The target is an EndoU domain-containing protein from Bacillus.

Target sequence: MLDTSLTIGGAFFPKDWNRVQVVDSIKEAYTNRVQIAPNKYVGQTSSGFKVEMIIENGEITTAYPKYTRR

Starting nanobody, numbered sequentially along the chain: QVQLQESGGGLVQPGGSLRLSCAASGRTDSSLRAGWFRQAPGKGREFVASINLITGYTDYTDSVKGRFTISRDNAKNTMYLQMNNLKPEDTATYYCARRFSLGPSRSGKSVDHWGQGTQVTVSS

Predicted starting complex, target first:
Amino acid sequence: MLDTSLTIGGAFFPKDWNRVQVVDSIKEAYTNRVQIAPNKYVGQTSSGFKVEMIIENGEITTAYPKYTRR
Amino acid sequence: QVQLQESGGGLVQPGGSLRLSCAASGRTDSSLRAGWFRQAPGKGREFVASINLITGYTDYTDSVKGRFTISRDNAKNTMYLQMNNLKPEDTATYYCARRFSLGPSRSGKSVDHWGQGTQVTVSS
Repeated sequence: MLDTSLTIGGAFFPKDWNRVQVVDSIKEAYTNRVQIAPNKYVGQTSSGFKVEMIIENGEITTAYPKYTRR
Repeated sequence: QVQLQESGGGLVQPGGSLRLSCAASGRTDSSLRAGWFRQAPGKGREFVASINLITGYTDYTDSVKGRFTISRDNAKNTMYLQMNNLKPEDTATYYCARRFSLGPSRSGKSVDHWGQGTQVTVSS
């Protein structure tokens, strides 16, 4: 799916995913989140990739997958 | 598809309280934010409150801060609006709303799904 309304930019979630799958992925990553920078978190998902999130004042403002390229 | 059904509206005296409910059916995980809007006769639909369904963070229009509380029960796919110290200017049809976008927005134009509305009337 190509739903750029979820981020200001970044990588796309899998092209054949619907909104439910995107939301479930972000929710899973949020639950598993680890802080990697002051406003930046990463979470493992069951889909085989991590999701990075920018969280400011309790709002997820950006979320995008981190694919392994190879 | 998400379908939204409001309940809990009614007639109440000034200073009274009501609790609105918005039950969602279908795949409710397709929304990242949920909220309430209201529309008084002859006016446009205006933002009341919203909640981020993942983090729980809330946003309120100024005229309801301290009087209204939005909350959610993700297990029941239901969102609530507790309205206290009601005033005649709170009289309106209240609509629940769901959005797929991440960023904060009070605009009704970004709403993906609307409920059918429930009437709240505050009168002596």

Every structure and every effect on binding described here is computed rather than measured.

Problem: Binder Ser101, in CDR3, only grazes target Ser5. Evaluate S101H: is the predicted binder better, worse, or equivalent?

Solution: About equivalent, so the starting design stays. His101 also just brushes target Ser5, and the larger ring apparently finds nothing more to grip.

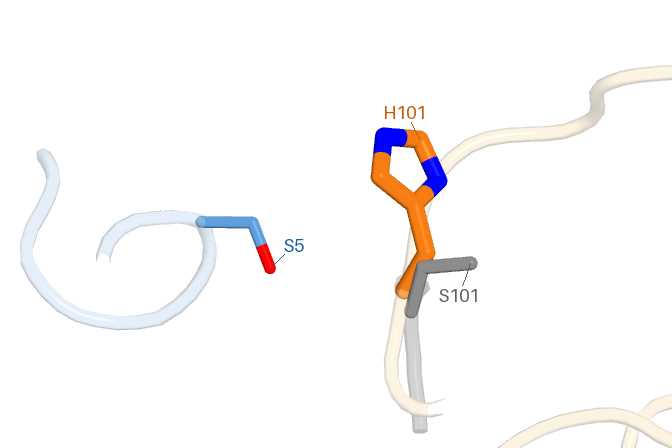
S101H beside target Ser5, with the old side chain gray, the new one orange and the target blue. The close-ups each come from a single predicted structure, whose polar contacts are dashed; the text goes by what most predictions agree on, which may be fewer bonds.

Problem: Binder Asp29, in CDR1, lies near target Asp24, which is also negative. Describe how the D29G variant binds compared with the starting design.

Solution: It is predicted to bind far more tightly, and D29G is carried forward. Gly29 lightly touches target Arg19, Val20 and Val23. Binder Arg27 gains contact with target Asn18 and binder Leu32 with target Ile26, while binder Thr55 loses its packing against target Gly58. Relief of charge repulsion probably helps the loop settle.

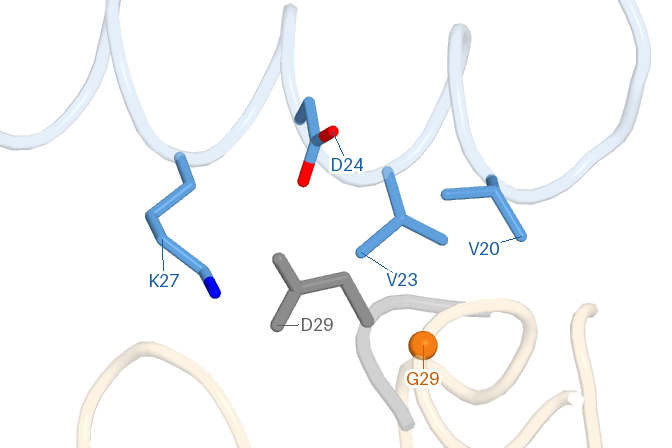
D29G with target Val20, Val23, Asp24 and Lys27.

Problem: Binder Leu102, in CDR3, nestles against target Ile8, Thr61, Thr62 and Ala63. Estimate whether L102H improves, impairs, or maintains binding relative to the best design so far.

Solution: It is expected to impair binding, so leucine stays. His102 meets target Ile60, Thr61 and Thr62 but loses Ile8 and Ala63, and binder Leu32 leaves target Ile26. A polar ring likely suits this partly hydrophobic patch less well.

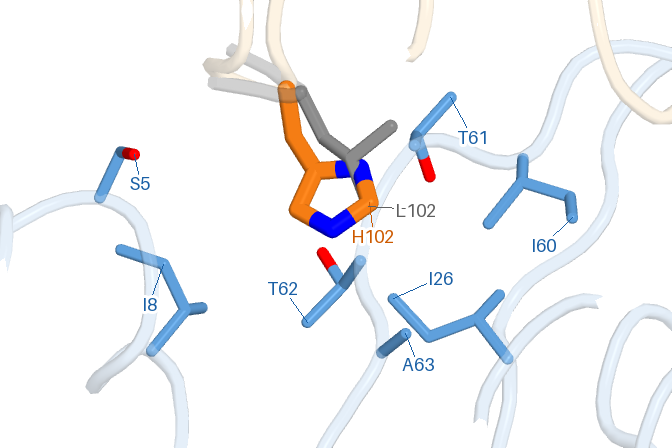
L102H with target Ile8, Ile60, Thr61, Thr62 and Ala63.

Problem: Binder Leu32, in CDR1, rests on Val23 and Ile26 of a target helix. Say what L32K does to the interaction.

Solution: It greatly loosens the modelled interaction and is dropped. Lys32 keeps only target Val23, and binder Arg27 loses target Asn18. The probable cost is placing a charge, which prefers water, against nonpolar side chains.

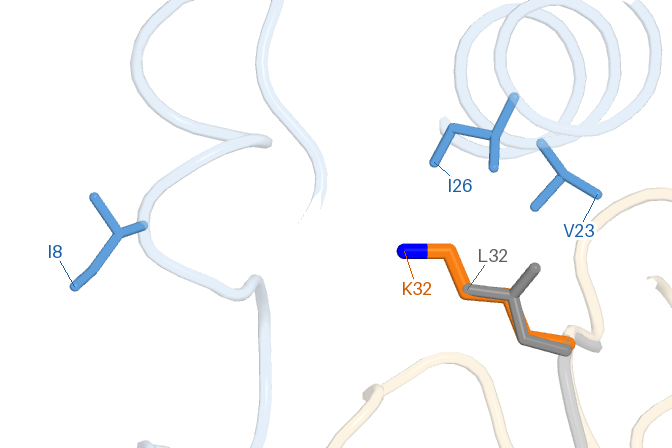
L32K with target Ile8, Val23 and Ile26.

Problem: Binder Arg33, in CDR1, forms a salt bridge with target Glu59. Does R33H make this nanobody a better binder?

Solution: Yes, by prediction, and R33H joins D29G. His33 lies against target Glu59 and hydrogen-bonds to it. Binder Gly103 gains a backbone-to-backbone hydrogen bond with target Ile60, and binder Pro104 meets target Glu59, although binder Leu32 loses target Ile26. The shorter side chain may let CDR3 approach, outweighing the lost salt bridge.

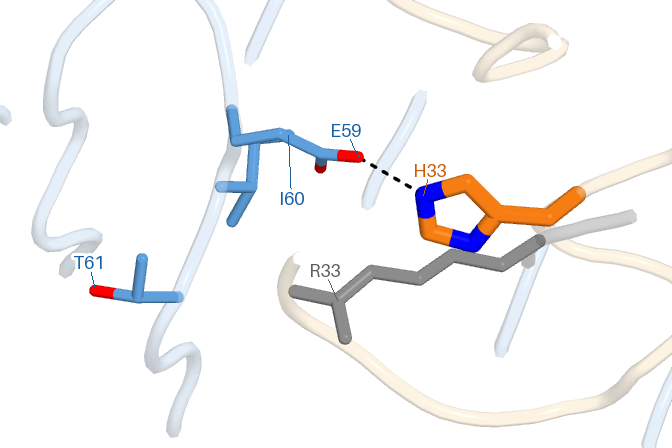
R33H with target Glu59, Ile60 and Thr61.

Problem: Binder Ile54, in CDR2, sits against Ile26, Lys27 and Tyr30 of the target helix. Does I54M enhance binding?

Solution: No, predicted binding falls sharply, and isoleucine stays. Met54 keeps target Lys27 and Tyr30 but trades Ile26 for Ile60. Binder Arg27 also loses target Asn18, and binder Leu102 loses target Thr61. Compact, branched isoleucine seems to fit the helix better than long, flexible methionine.

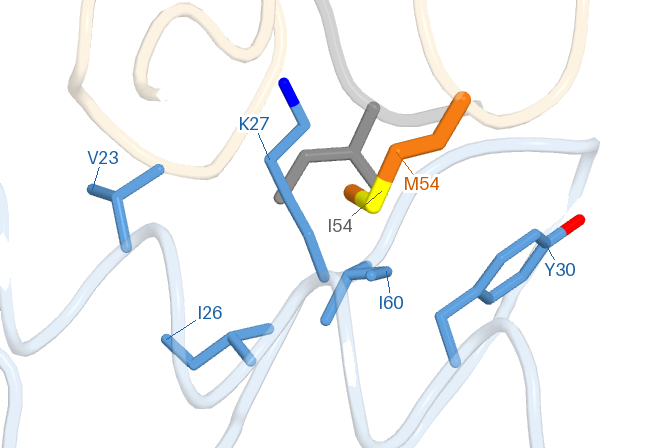
I54M with target Ile26, Lys27, Tyr30 and Ile60.

Problem: Binder Arg27, in CDR1, lies along target Asn18 and Val20. Evaluate R27H: better binder, worse binder, or equivalent?

Solution: Roughly equivalent in the prediction, so arginine remains. His27 merely skims target Val20, which suggests that the arginine's contacts contribute little.

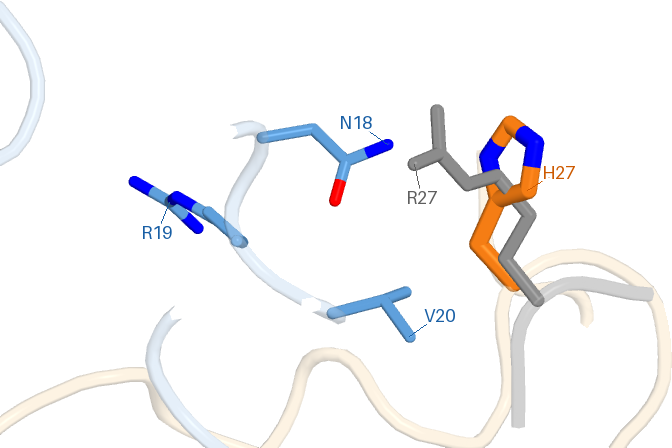
R27H with target Asn18, Arg19 and Val20.

Problem: The backbone of binder Gly103, in CDR3, hydrogen-bonds to that of target Ile60. Describe how the G103R variant binds compared with the best design so far.

Solution: It is predicted to bind far more weakly and is set aside. Arg103 loses the bond and scarcely reaches target Thr61, though binder Ile54 gains target Ile60. A bulky side chain probably prevents the close approach that glycine allows.

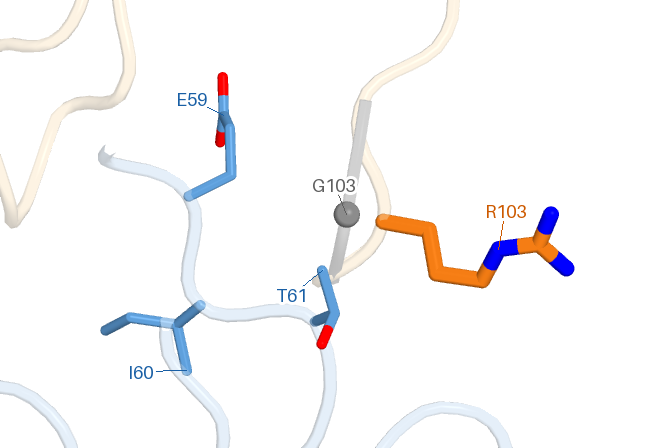
G103R with target Glu59, Ile60 and Thr61.

Problem: Binder Asn52, in CDR2, touches and hydrogen-bonds to target Glu59. Estimate whether N52Q improves, impairs, or maintains binding.

Solution: It improves computed binding, and N52Q is added to D29G/R33H. Gln52 rests against target Ile60 and hydrogen-bonds to its backbone. Binder Gly103 gives up its own bond there, and binder His33 and Pro104 stop packing against target Glu59. Glutamine's extra methylene plausibly supplies the reach for a better-placed bond to this strand.

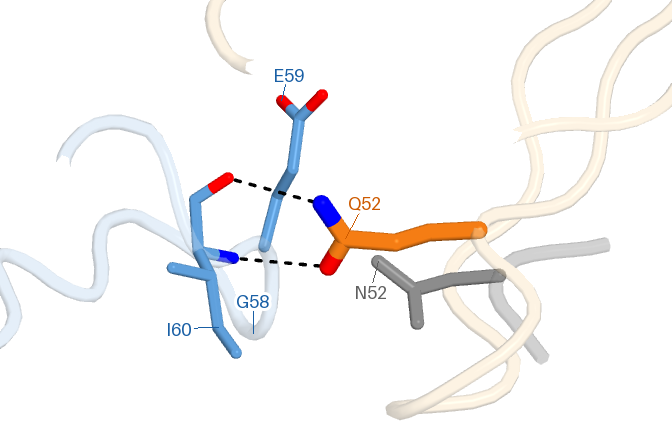
N52Q with target Gly58, Glu59 and Ile60.

Problem: Binder Ser105, in CDR3, makes no lasting contact with the target. Say what S105G does to the interaction.

Solution: Nothing notable; the predicted interaction holds, and serine stays. Gly105 is equally unengaged, so the hydroxyl appears dispensable.

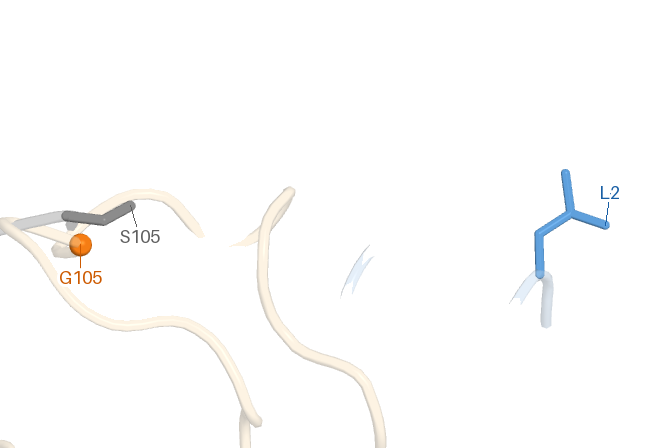
S105G with target Leu2.

Problem: In the best design so far, binder Ile54 still contacts target Ile26, Lys27 and Tyr30. Does I54Y make a better binder?

Solution: No, it is predicted to make a worse one and is not kept. Tyr54 contacts target Val23 and Lys27, losing Ile26 and Tyr30, while binder Arg27 picks up target Val20. Both methionine and tyrosine forfeit target Ile26, suggesting that shape matters more here than hydrophobic bulk.

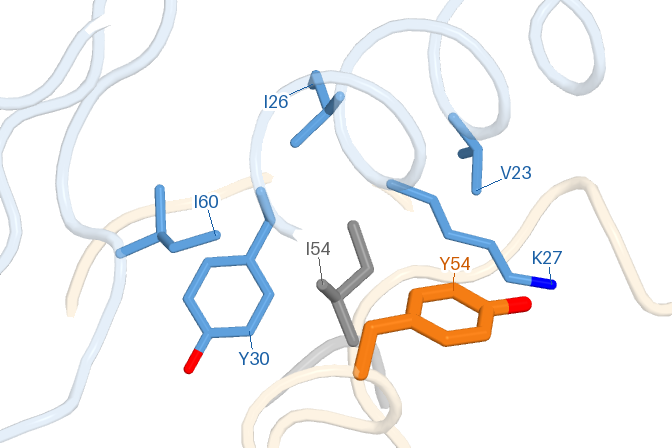
I54Y with target Val23, Ile26, Lys27 and Tyr30.

Problem: Binder Arg27 now leans on target Asn18 alone. Does R27S enhance binding?

Solution: No, modelled binding is essentially unaltered, and arginine remains. Ser27 has only a glancing contact with target Val20. Together with R27H, this points to a tolerant position at the rim.

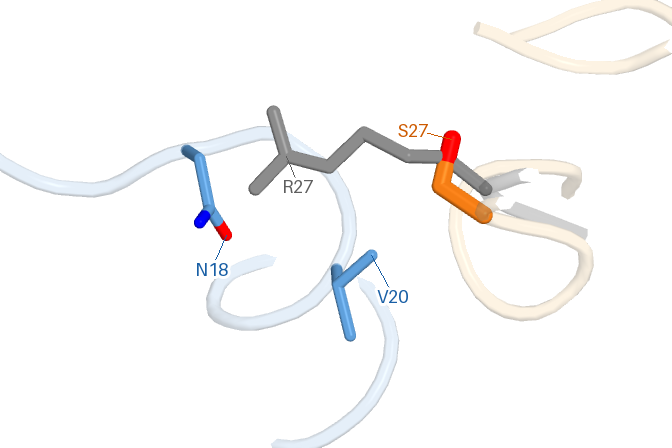
R27S with target Asn18 and Val20.

Problem: Binder Phe100, in CDR3, fits among target Ile8, Arg19, Val22 and Val23. Evaluate F100Y: better binder, worse binder, or equivalent?

Solution: A worse binder by prediction, so phenylalanine stays. Tyr100 retains only target Arg19. Binder Ser30 gains contact with target Val23 and a hydrogen bond to target Asp24, without making up the loss. The added hydroxyl probably displaces the ring from its nonpolar seat.

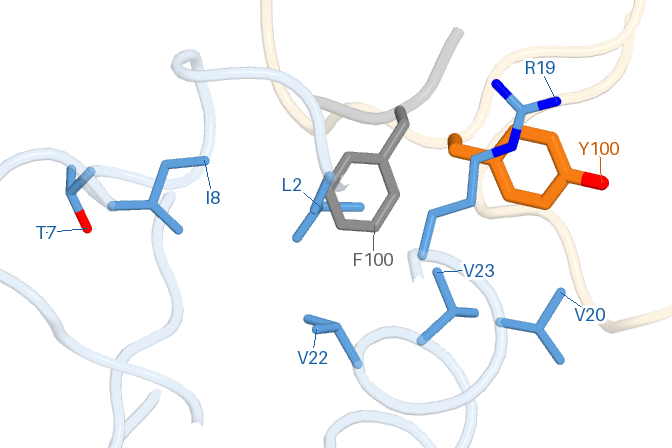
F100Y with target Ile8, Arg19, Val22 and Val23.

Problem: Binder Ser110, in CDR3, has no consistent partner on the target. Describe how the S110N variant binds compared with the best design so far.

Solution: It is expected to bind about as well, and serine stays. Asn110 finds no partner either, which likely explains the indifference.

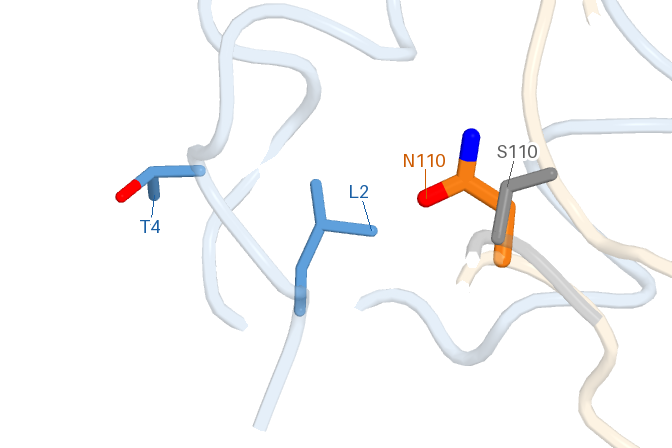
S110N with target Leu2 and Thr4.

Problem: The substitution S110Y puts an aromatic ring at the same unengaged binder position. Estimate whether it improves, impairs, or maintains binding.

Solution: It roughly maintains predicted binding and is not adopted. Tyr110 reaches target Asp3, but this contact near the end of the target chain seems to add little.

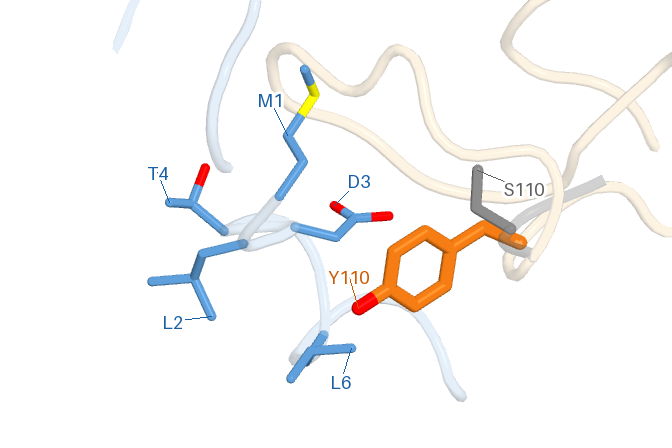
S110Y with target Leu2, Asp3 and Thr4.

Problem: Binder Gly29 brushes target Arg19, Val20 and Val23. Say what G29V does to the interaction.

Solution: It loosens the computed interaction, so glycine stays. Val29 makes no stable target contact. Since uncharged valine also fares worse than glycine, the benefit of D29G may come from small size or backbone freedom as well as charge removal.

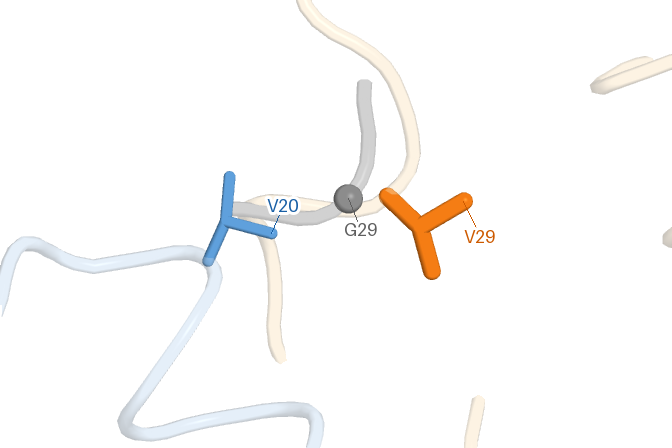
G29V with target Val20.

Problem: Binder Thr55, in CDR2, touches target Tyr30 and Ile60 and hydrogen-bonds to the backbone of target Gly58. Does T55R make a better binder?

Solution: No, the predicted binder is far worse, and threonine stays. This design cannot be placed reliably on the target, so its contacts offer no explanation. Arginine may simply be too long for the space threonine fills.

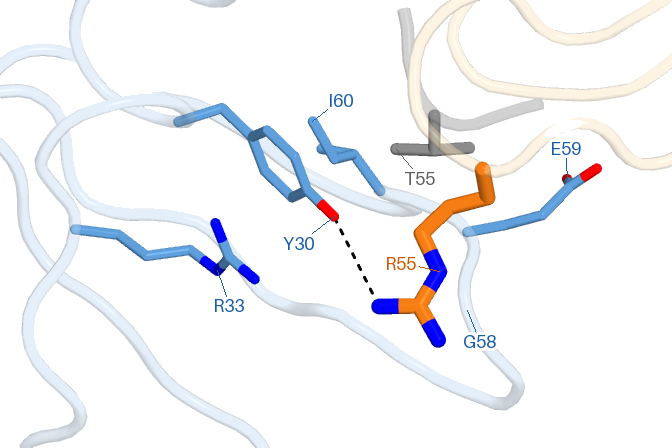
T55R with target Tyr30, Gly58 and Ile60.

The best design overall is D29G/R33H/N52Q, predicted to bind far better than the starting nanobody, with a confidently modelled interface.

Final sequence: QVQLQESGGGLVQPGGSLRLSCAASGRTGSSLHAGWFRQAPGKGREFVASIQLITGYTDYTDSVKGRFTISRDNAKNTMYLQMNNLKPEDTATYYCARRFSLGPSRSGKSVDHWGQGTQVTVSS

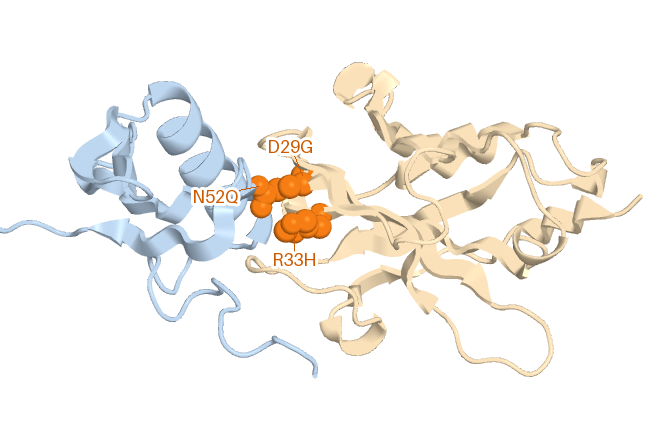
The final complex, with the target pale blue, the binder pale orange and the D29G/R33H/N52Q positions as orange spheres.

The predictions favor a binder that lays well-fitted nonpolar side chains against the target's helix (Arg19 to Tyr30), its strand (Glu59 to Ala63) and its Ile8. Binder Leu32, Ile54, Phe100 and Leu102 carry this packing: leucines at 32 and 102, a compact branched residue at 54, and a ring without a hydroxyl at 100. Binder Gln52 and the small Thr55 add hydrogen bonds to the target backbone. Binder Tyr57 covers target Asn57 to Glu59, and binder Asp112 forms a salt bridge with target Arg19, though neither is tested by substitution.

The predictions also favor glycine at binder positions 29 and 103, and histidine over arginine at 33. They disfavor a negative charge near target Asp24, polar or charged groups on the hydrophobic patches, and longer or bulkier side chains at binder positions 54, 55 and 103. Binder positions 27, 105 and 110 tolerate the substitutions tried but show no predicted gain from them.